# Editing a nanobody against an Amycolatopsis SRPBCC protein

The target is an SRPBCC domain-containing protein from Amycolatopsis, and the sequence used here may cover only one domain of it. The site is a helical face, where small residues sit among charged and aromatic ones, together with neighbouring loops and a little of a strand.

Target sequence: MPYPPERLWAFLVSKEGAEIWLGPGAELPRERGAVYETANGTTGEIRSFHEGDRIRLTWRPKDWDHDSTMQVTVSGTGQKSTLRFHQEWLSGPEERAGQRAYWKDVTERVVAALAER

The binder is a nanobody (VHH) of 125 residues.

Starting sequence: QVQLVESGGGSVQAGGSLRLSCAASGYTSRIFIMGWFRQAPGKEREGVAALFTFSGYTYYADSVKGRFTVSLDNAKNTVYLQMNSLKPEDTALYYCAAALYYSGRMLSPEQYDYWGQGTQVTVSA

Here is the predicted structure of the unmutated complex.
Amino acid sequence: MPYPPERLWAFLVSKEGAEIWLGPGAELPRERGAVYETANGTTGEIRSFHEGDRIRLTWRPKDWDHDSTMQVTVSGTGQKSTLRFHQEWLSGPEERAGQRAYWKDVTERVVAALAER
Amino acid sequence: QVQLVESGGGSVQAGGSLRLSCAASGYTSRIFIMGWFRQAPGKEREGVAALFTFSGYTYYADSVKGRFTVSLDNAKNTVYLQMNSLKPEDTALYYCAAALYYSGRMLSPEQYDYWGQGTQVTVSA
């Protein structure tokens, strides 16, 4: 992304940014063990929070019968940054394909939102 | 609020092709994912294809992979299902579906909040 990593991170953890990647109505907690819930029913818990660097959390949409673990990472230097989502403990190929598509879609929405600022 | 209207159904011999259309109206810019489903008499509705509207990513049931193609025309708010090499087992009522949020399942009816009325596809041997 053609943005400093600090700018990408600030947006990502803002209420506006969190609603894009976590889901509608989300408020991203910062403390290990804090829980979140989105308006569309995704729930989870913060596993680690490294300011400016990465967040690890659990991720369970309302219709799933299991948890997953997701990590979002921001990296880069100067005027360029990289946003990465990595998710583990997904069940089966349909679910893995859907989550890859979701994070790609979300990444494109974050890029579009930053371009408007 | 989203309204979906399917069209393009009909009868065709095995090996033939049909293109279904699904016109969306209402809060169409807020649609996150669209899907195609089908239901044969006495069977449960099954997912056929899905499309993420922002990225254009598509996903298909194994039974139709390589034969069916889903696409989106944003200017017309219309999603298409191109069905090639049709088989008698493809005979079903075909539904378009949409959701404003992704809930983790592309080919499950529970993912979708809005549904069309359906269009019949009949494939004769």

Residues are numbered sequentially along each chain, not by an antibody scheme. Every structure here is predicted, and every change in binding is computed from those structures rather than measured.

At the start, the binder's CDR2 lies along the target helix from Glu94 to Arg109, joined by Phe32 from CDR1. CDR3 touches the same helix and also reaches the target's loop residues Pro24, Asn40 and Trp64. Each round makes an edit to the best design so far and is judged against that design.

## Round 1: Glycine 104 to leucine

Changing glycine 104 to leucine in CDR3 is predicted to diminish binding, so the glycine stays. Its backbone forms a hydrogen bond to the target's Trp64, whereas leucine loses that bond and rests against the target's Asp63. Glycine can adopt backbone angles that other residues find awkward, and the loop may need that freedom to make the bond.

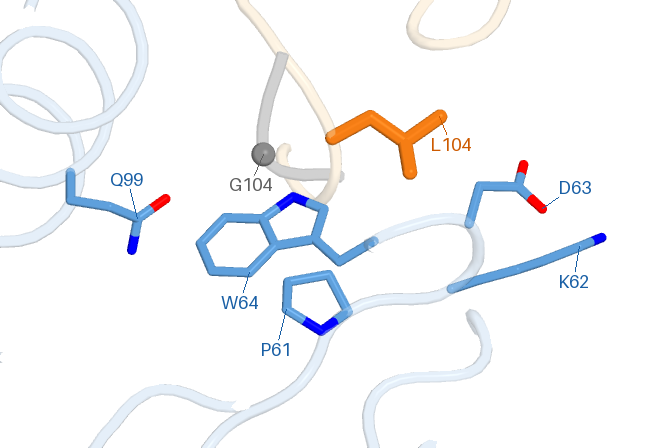
Glycine 104 to leucine, with the old residue in gray, the new side chain in orange and target residues, including Asp63 and Trp64, in blue. These views use one predicted model apiece and draw its polar contacts as dashes; some don't hold up in repeat predictions, and the text doesn't count them.

## Round 2: Phenylalanine 52 to valine

With phenylalanine 52 changed to valine in CDR2, computed binding goes down sharply, and the edit is dropped. The phenylalanine ring lies against Ala101 and Tyr102 in the middle of the target helix. The valine design cannot be placed reliably on the target, so its contacts are unknown. A short, branched side chain probably cannot fill the space the ring occupies.

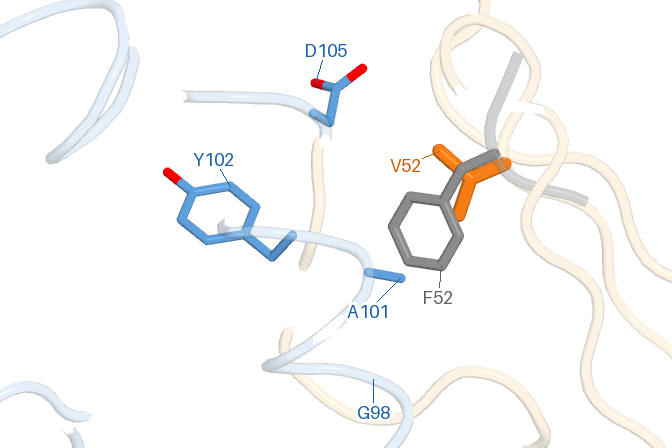
Phenylalanine 52 to valine, beside the target's Gly98, Ala101, Tyr102 and Asp105.

## Round 3: Serine 55 to proline

Serine 55 to proline, also in CDR2, scores far below the best design so far and is set aside. The serine sits against the target's Asp105 and hydrogen-bonds to it through both backbone and side chain. Proline has neither a backbone NH nor a hydroxyl to offer a carboxylate, and it also constrains the loop. Either could explain the loss, though there is no dependable model of the proline complex to inspect.

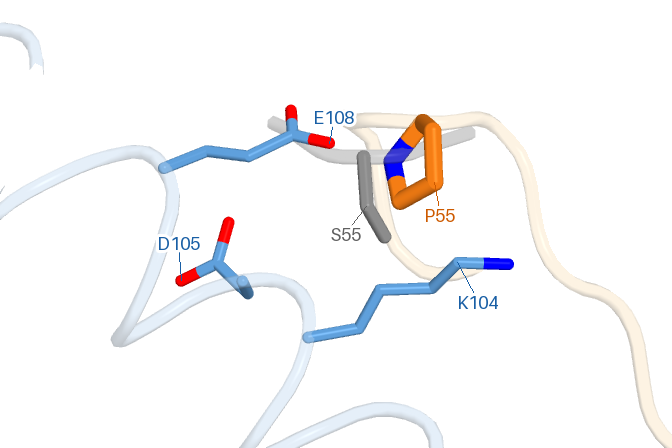
Serine 55 to proline, with the target's Lys104, Asp105 and Glu108.

## Round 4: Serine 103 to tyrosine

Editing serine 103 to tyrosine in CDR3 is predicted to boost binding, and this becomes the best design so far. The serine only grazes the target's loop residues Asn40, Pro61, Asp63 and Trp64, while the tyrosine settles against Asn40. Its broad ring seems to turn a loose approach into real packing, with a hydroxyl that should be comfortable in these polar surroundings.

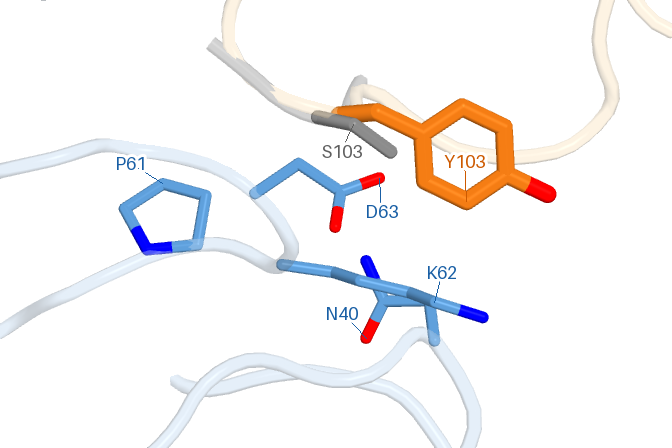
Serine 103 to tyrosine, among the target's Asn40, Pro61, Lys62 and Asp63.

## Round 5: Tyrosine 101 to phenylalanine

Predicted binding is essentially unchanged by tyrosine 101 to phenylalanine in CDR3, and the tyrosine is retained. Either ring lies against the target's Pro24 and Asn40, which suggests that the hydroxyl adds little. Elsewhere, the binder's Arg105 gains packing against the target's Asp63, and the binder's Asp62 comes near the similarly charged Glu94 of the target, with no evident net effect.

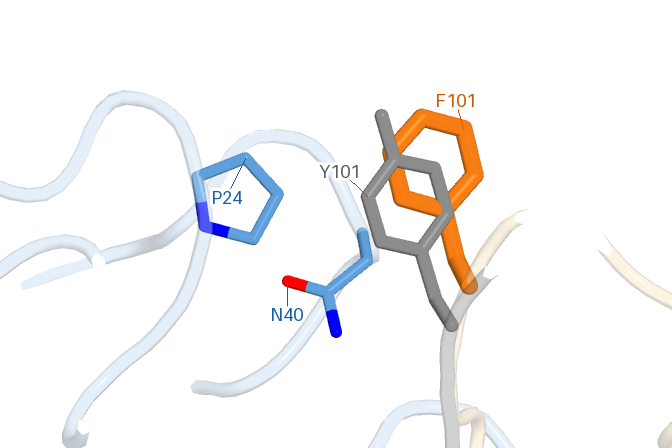
Tyrosine 101 to phenylalanine, next to the target's Pro24 and Asn40.

## Round 6: Arginine 105 to serine

The design with arginine 105 changed to serine in CDR3 is predicted to bind more tightly, and the edit is carried forward. The arginine hydrogen-bonds to the backbone of the target's Asp63, whereas serine makes no consistent contact. The binder's Met106 also loses its packing against the target's Gly98. These losses do not explain the gain, although shedding a long, flexible side chain might let the loop settle better.

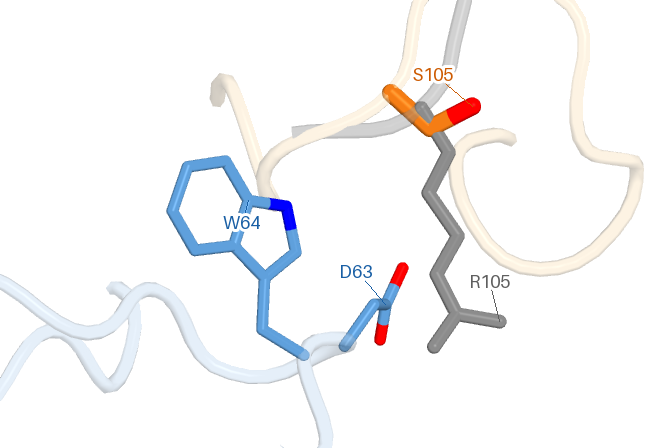
Arginine 105 to serine, near the target's Asp63 and Trp64.

## Round 7: Phenylalanine 54 to glutamate

Phenylalanine 54 to glutamate in CDR2 greatly reduces predicted binding and is not kept. The ring covers Glu108, Arg109 and Ala112 on the target helix, while glutamate still meets Glu108 and Arg109 but loses Ala112. One might expect a salt bridge to the arginine, but none appears, and the new charge may be repelled by Glu108. Despite its charges, this patch probably offers mainly the nonpolar stems of its side chains.

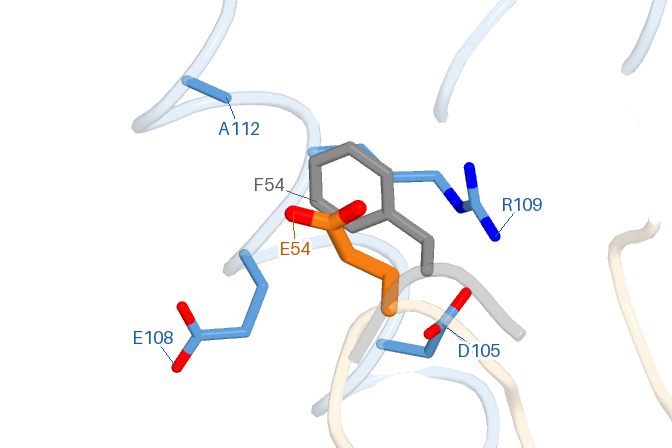
Phenylalanine 54 to glutamate, with the target's Glu108, Arg109 and Ala112.

## Round 8: Tyrosine 102 to leucine

Computed binding goes down steeply when the binder's tyrosine 102 is changed to leucine, so the tyrosine remains. This CDR3 residue ties the parts of the site together. It presses against the target's Trp59 and Tyr102, hydrogen-bonds to Gln99, and bonds through its backbone to Asn40. The leucine design yields no trustworthy placement. Leucine lacks both the flat ring and the hydroxyl, so being hydrophobic is apparently not enough here.

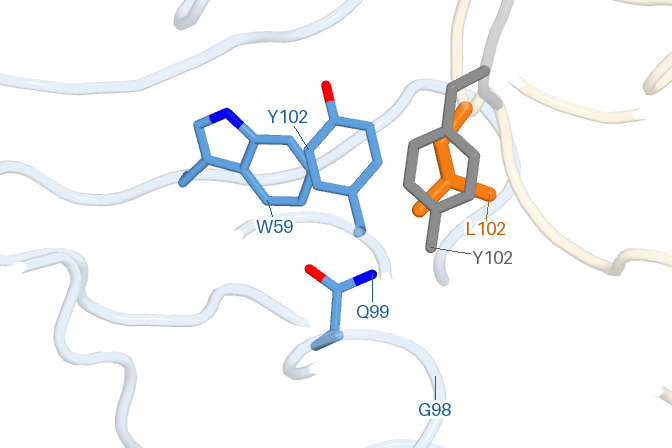
The binder's tyrosine 102 to leucine, with the target's Trp59, Gly98, Gln99 and Tyr102.

## Round 9: Phenylalanine 54 to serine

Changing phenylalanine 54 to serine is predicted to diminish binding severely, and the edit is discarded. Of the target residues under the ring, serine keeps Arg109 and gives up Glu108 and Ala112. Since a neutral replacement also fares badly, charge repulsion is unlikely to be the whole story for glutamate. The common factor appears to be the loss of a large nonpolar surface.

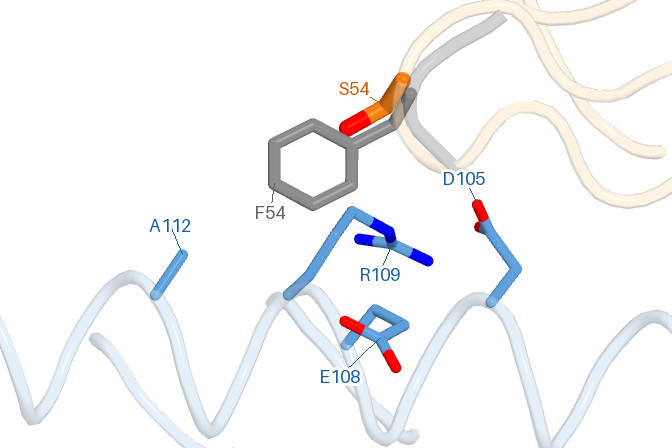
Phenylalanine 54 to serine, beside the target's Glu108, Arg109 and Ala112.

## Round 10: Tyrosine 59 to asparagine

With tyrosine 59 changed to asparagine in CDR2, the nanobody is predicted to bind much more weakly, and the best design so far stands. The tyrosine leans on Glu94 and Ala97 of the target helix, but asparagine finds no lasting contact. The binder's Tyr57 also shifts onto the target's Ala101, losing its packing against Asp105 and Glu108 and its hydrogen bond to Glu108. Asparagine is probably too short and polar for this spot, and the disturbance seems to spread along CDR2.

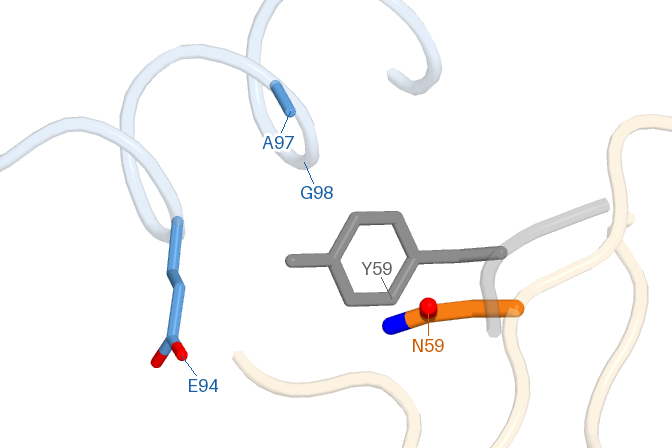
Tyrosine 59 to asparagine, with the target's Glu94, Ala97 and Gly98.

## Round 11: Methionine 106 to alanine

Methionine 106 to alanine in CDR3 scores below the best design so far, so methionine is kept. At this stage it only brushes the target's Gly98 and Ala101. Alanine has no stable contact, and new packing of the binder's Tyr59 against Gly98 does not make up the difference. Such light contacts explain little, but methionine may help fill the space over these small helix residues.

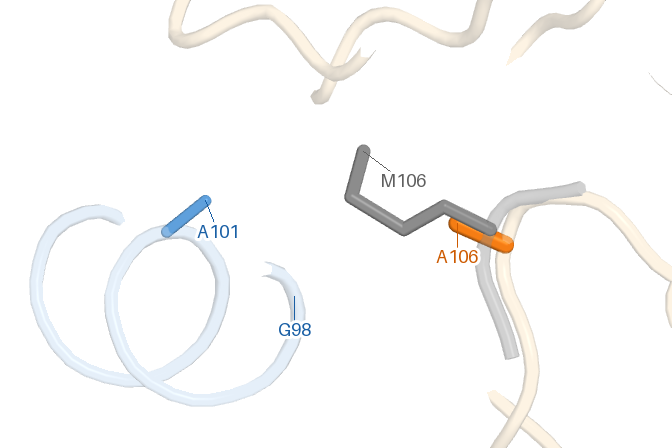
Methionine 106 to alanine, near the target's Gly98 and Ala101.

## Round 12: Tyrosine 103 to arginine

Predicted binding is strongly reduced by tyrosine 103 to arginine, and the tyrosine stays. By now it lies against the target's Asn40, Lys62 and Asp63, with a hydrogen bond between its backbone and that of Asp63. Arginine loses all of this and merely skims the target's Pro61 and Trp64, without pairing with the aspartate. Since tyrosine outperforms both serine and arginine, the ring's shape probably matters more than length or polarity.

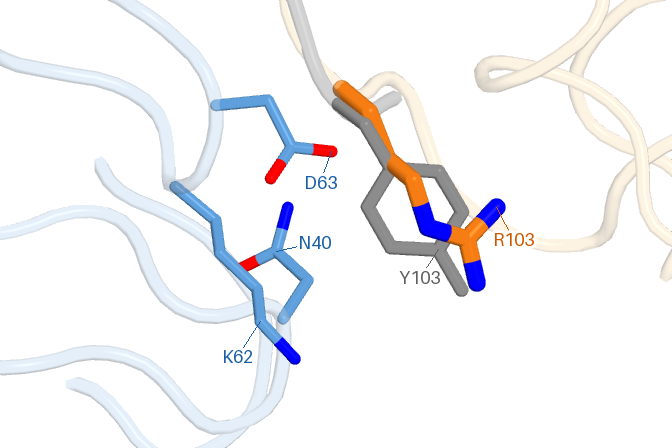
Tyrosine 103 to arginine, with the target's Asn40, Lys62 and Asp63.

## Round 13: Tyrosine 59 to methionine

When tyrosine 59 is changed to methionine, computed binding goes up, and the edit joins the best design so far. Methionine keeps the contacts with the target's Glu94 and Ala97 and adds Gly98. The binder's Tyr57 and Met106 also gain packing, against the target's Ala101 and Gly98 respectively. A flexible, nonpolar chain may follow this shallow surface more closely than a rigid ring, while supplying the reach that asparagine lacks.

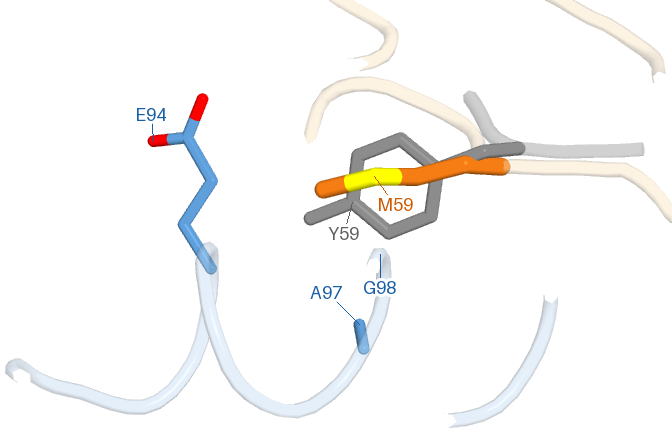
Tyrosine 59 to methionine, beside the target's Glu94, Ala97 and Gly98.

## Round 14: Serine 55 to phenylalanine

Serine 55 to phenylalanine is predicted to diminish binding greatly and is not adopted. The hydrogen bonds to the target's Asp105 disappear, and the ring lands on the target's Ala101 instead. The binder's Phe32 also loses the target's Arg109, and its Phe54 loses Glu108 and Ala112. The added bulk seems to displace the binder along the helix. Together with the proline result, this points to a need for a small hydrogen-bond donor.

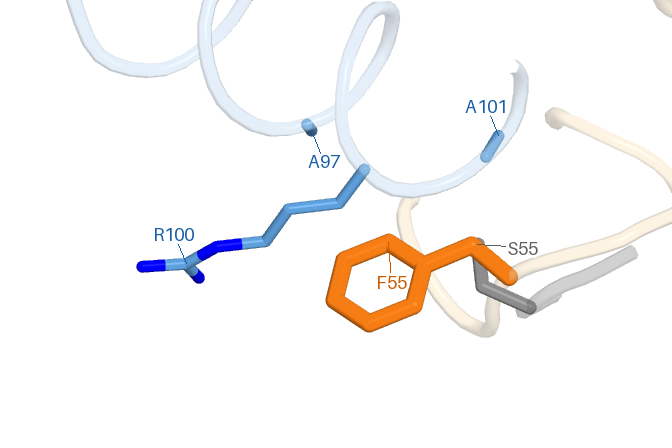
Serine 55 to phenylalanine, with the old binder overlaid on the new pose beside the target's Ala97, Arg100 and Ala101.

## Round 15: Tyrosine 101 to tryptophan

The binder's tyrosine 101 to tryptophan scores about level with the best design so far, which keeps its tyrosine. The larger ring meets the same target residues, Pro24 and Asn40, while the binder's Tyr103 gains packing against the target's Asp63. With tyrosine, phenylalanine and tryptophan behaving alike, this patch appears indifferent to which of these rings it receives.

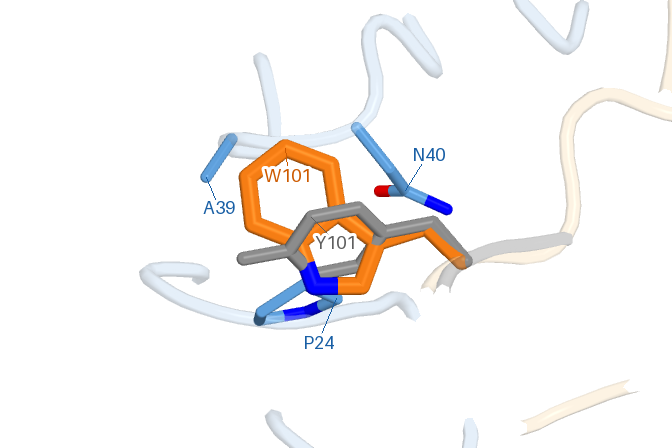
Tyrosine 101 to tryptophan, next to the target's Pro24, Ala39 and Asn40.

## The final design

The best design overall carries serine 103 to tyrosine, arginine 105 to serine and tyrosine 59 to methionine. It is predicted to bind far more tightly than the starting nanobody, and its interface is modelled with confidence.

Final sequence: QVQLVESGGGSVQAGGSLRLSCAASGYTSRIFIMGWFRQAPGKEREGVAALFTFSGYTMYADSVKGRFTVSLDNAKNTVYLQMNSLKPEDTALYYCAAALYYYGSMLSPEQYDYWGQGTQVTVSA

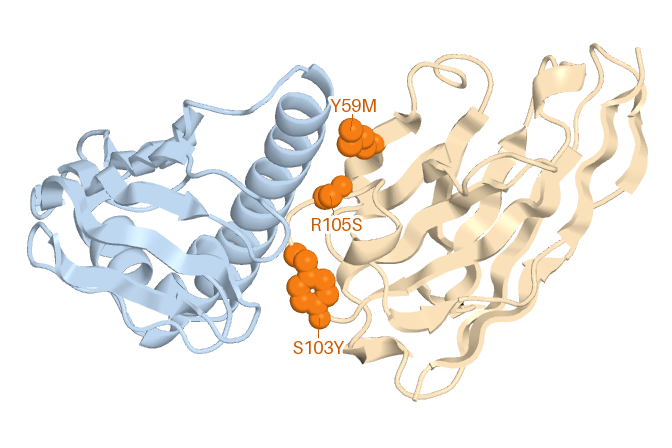
The whole final complex, with the target in pale blue, the binder in pale orange and the side chains that differ from the start as orange spheres.

## What this target wants from a binder

Along the helix, the predictions favor broad nonpolar side chains around a small polar anchor. The binder's Phe52 covers the target's Ala101, Tyr102 and Asp105, its Phe54 covers Glu108, Arg109 and Ala112, and its Ser55 hydrogen-bonds to Asp105. Methionine is the best of the residues tried at binder positions 59 and 106, around the target's Gly98. The binder's Phe32 and Tyr57 also line the helix, though neither is tested by an edit.

In CDR3, the predictions favor tyrosine at 102 for packing and hydrogen bonding, tyrosine at 103 against the target's loops, and glycine at 104 for its backbone bond to the target's Trp64. Binder position 101 accepts any of the aromatic rings tried, and serine is preferred to arginine at 105, for reasons the contacts leave unclear.

The predictions argue against smaller replacements for the binder's rings at 52, 54 and 102, short side chains at 59 and 106, proline or bulk at 55, and bulk at 104. They also discourage trading a well-packed ring for a charge, as at 54 and 103, even when the target has an opposite charge nearby.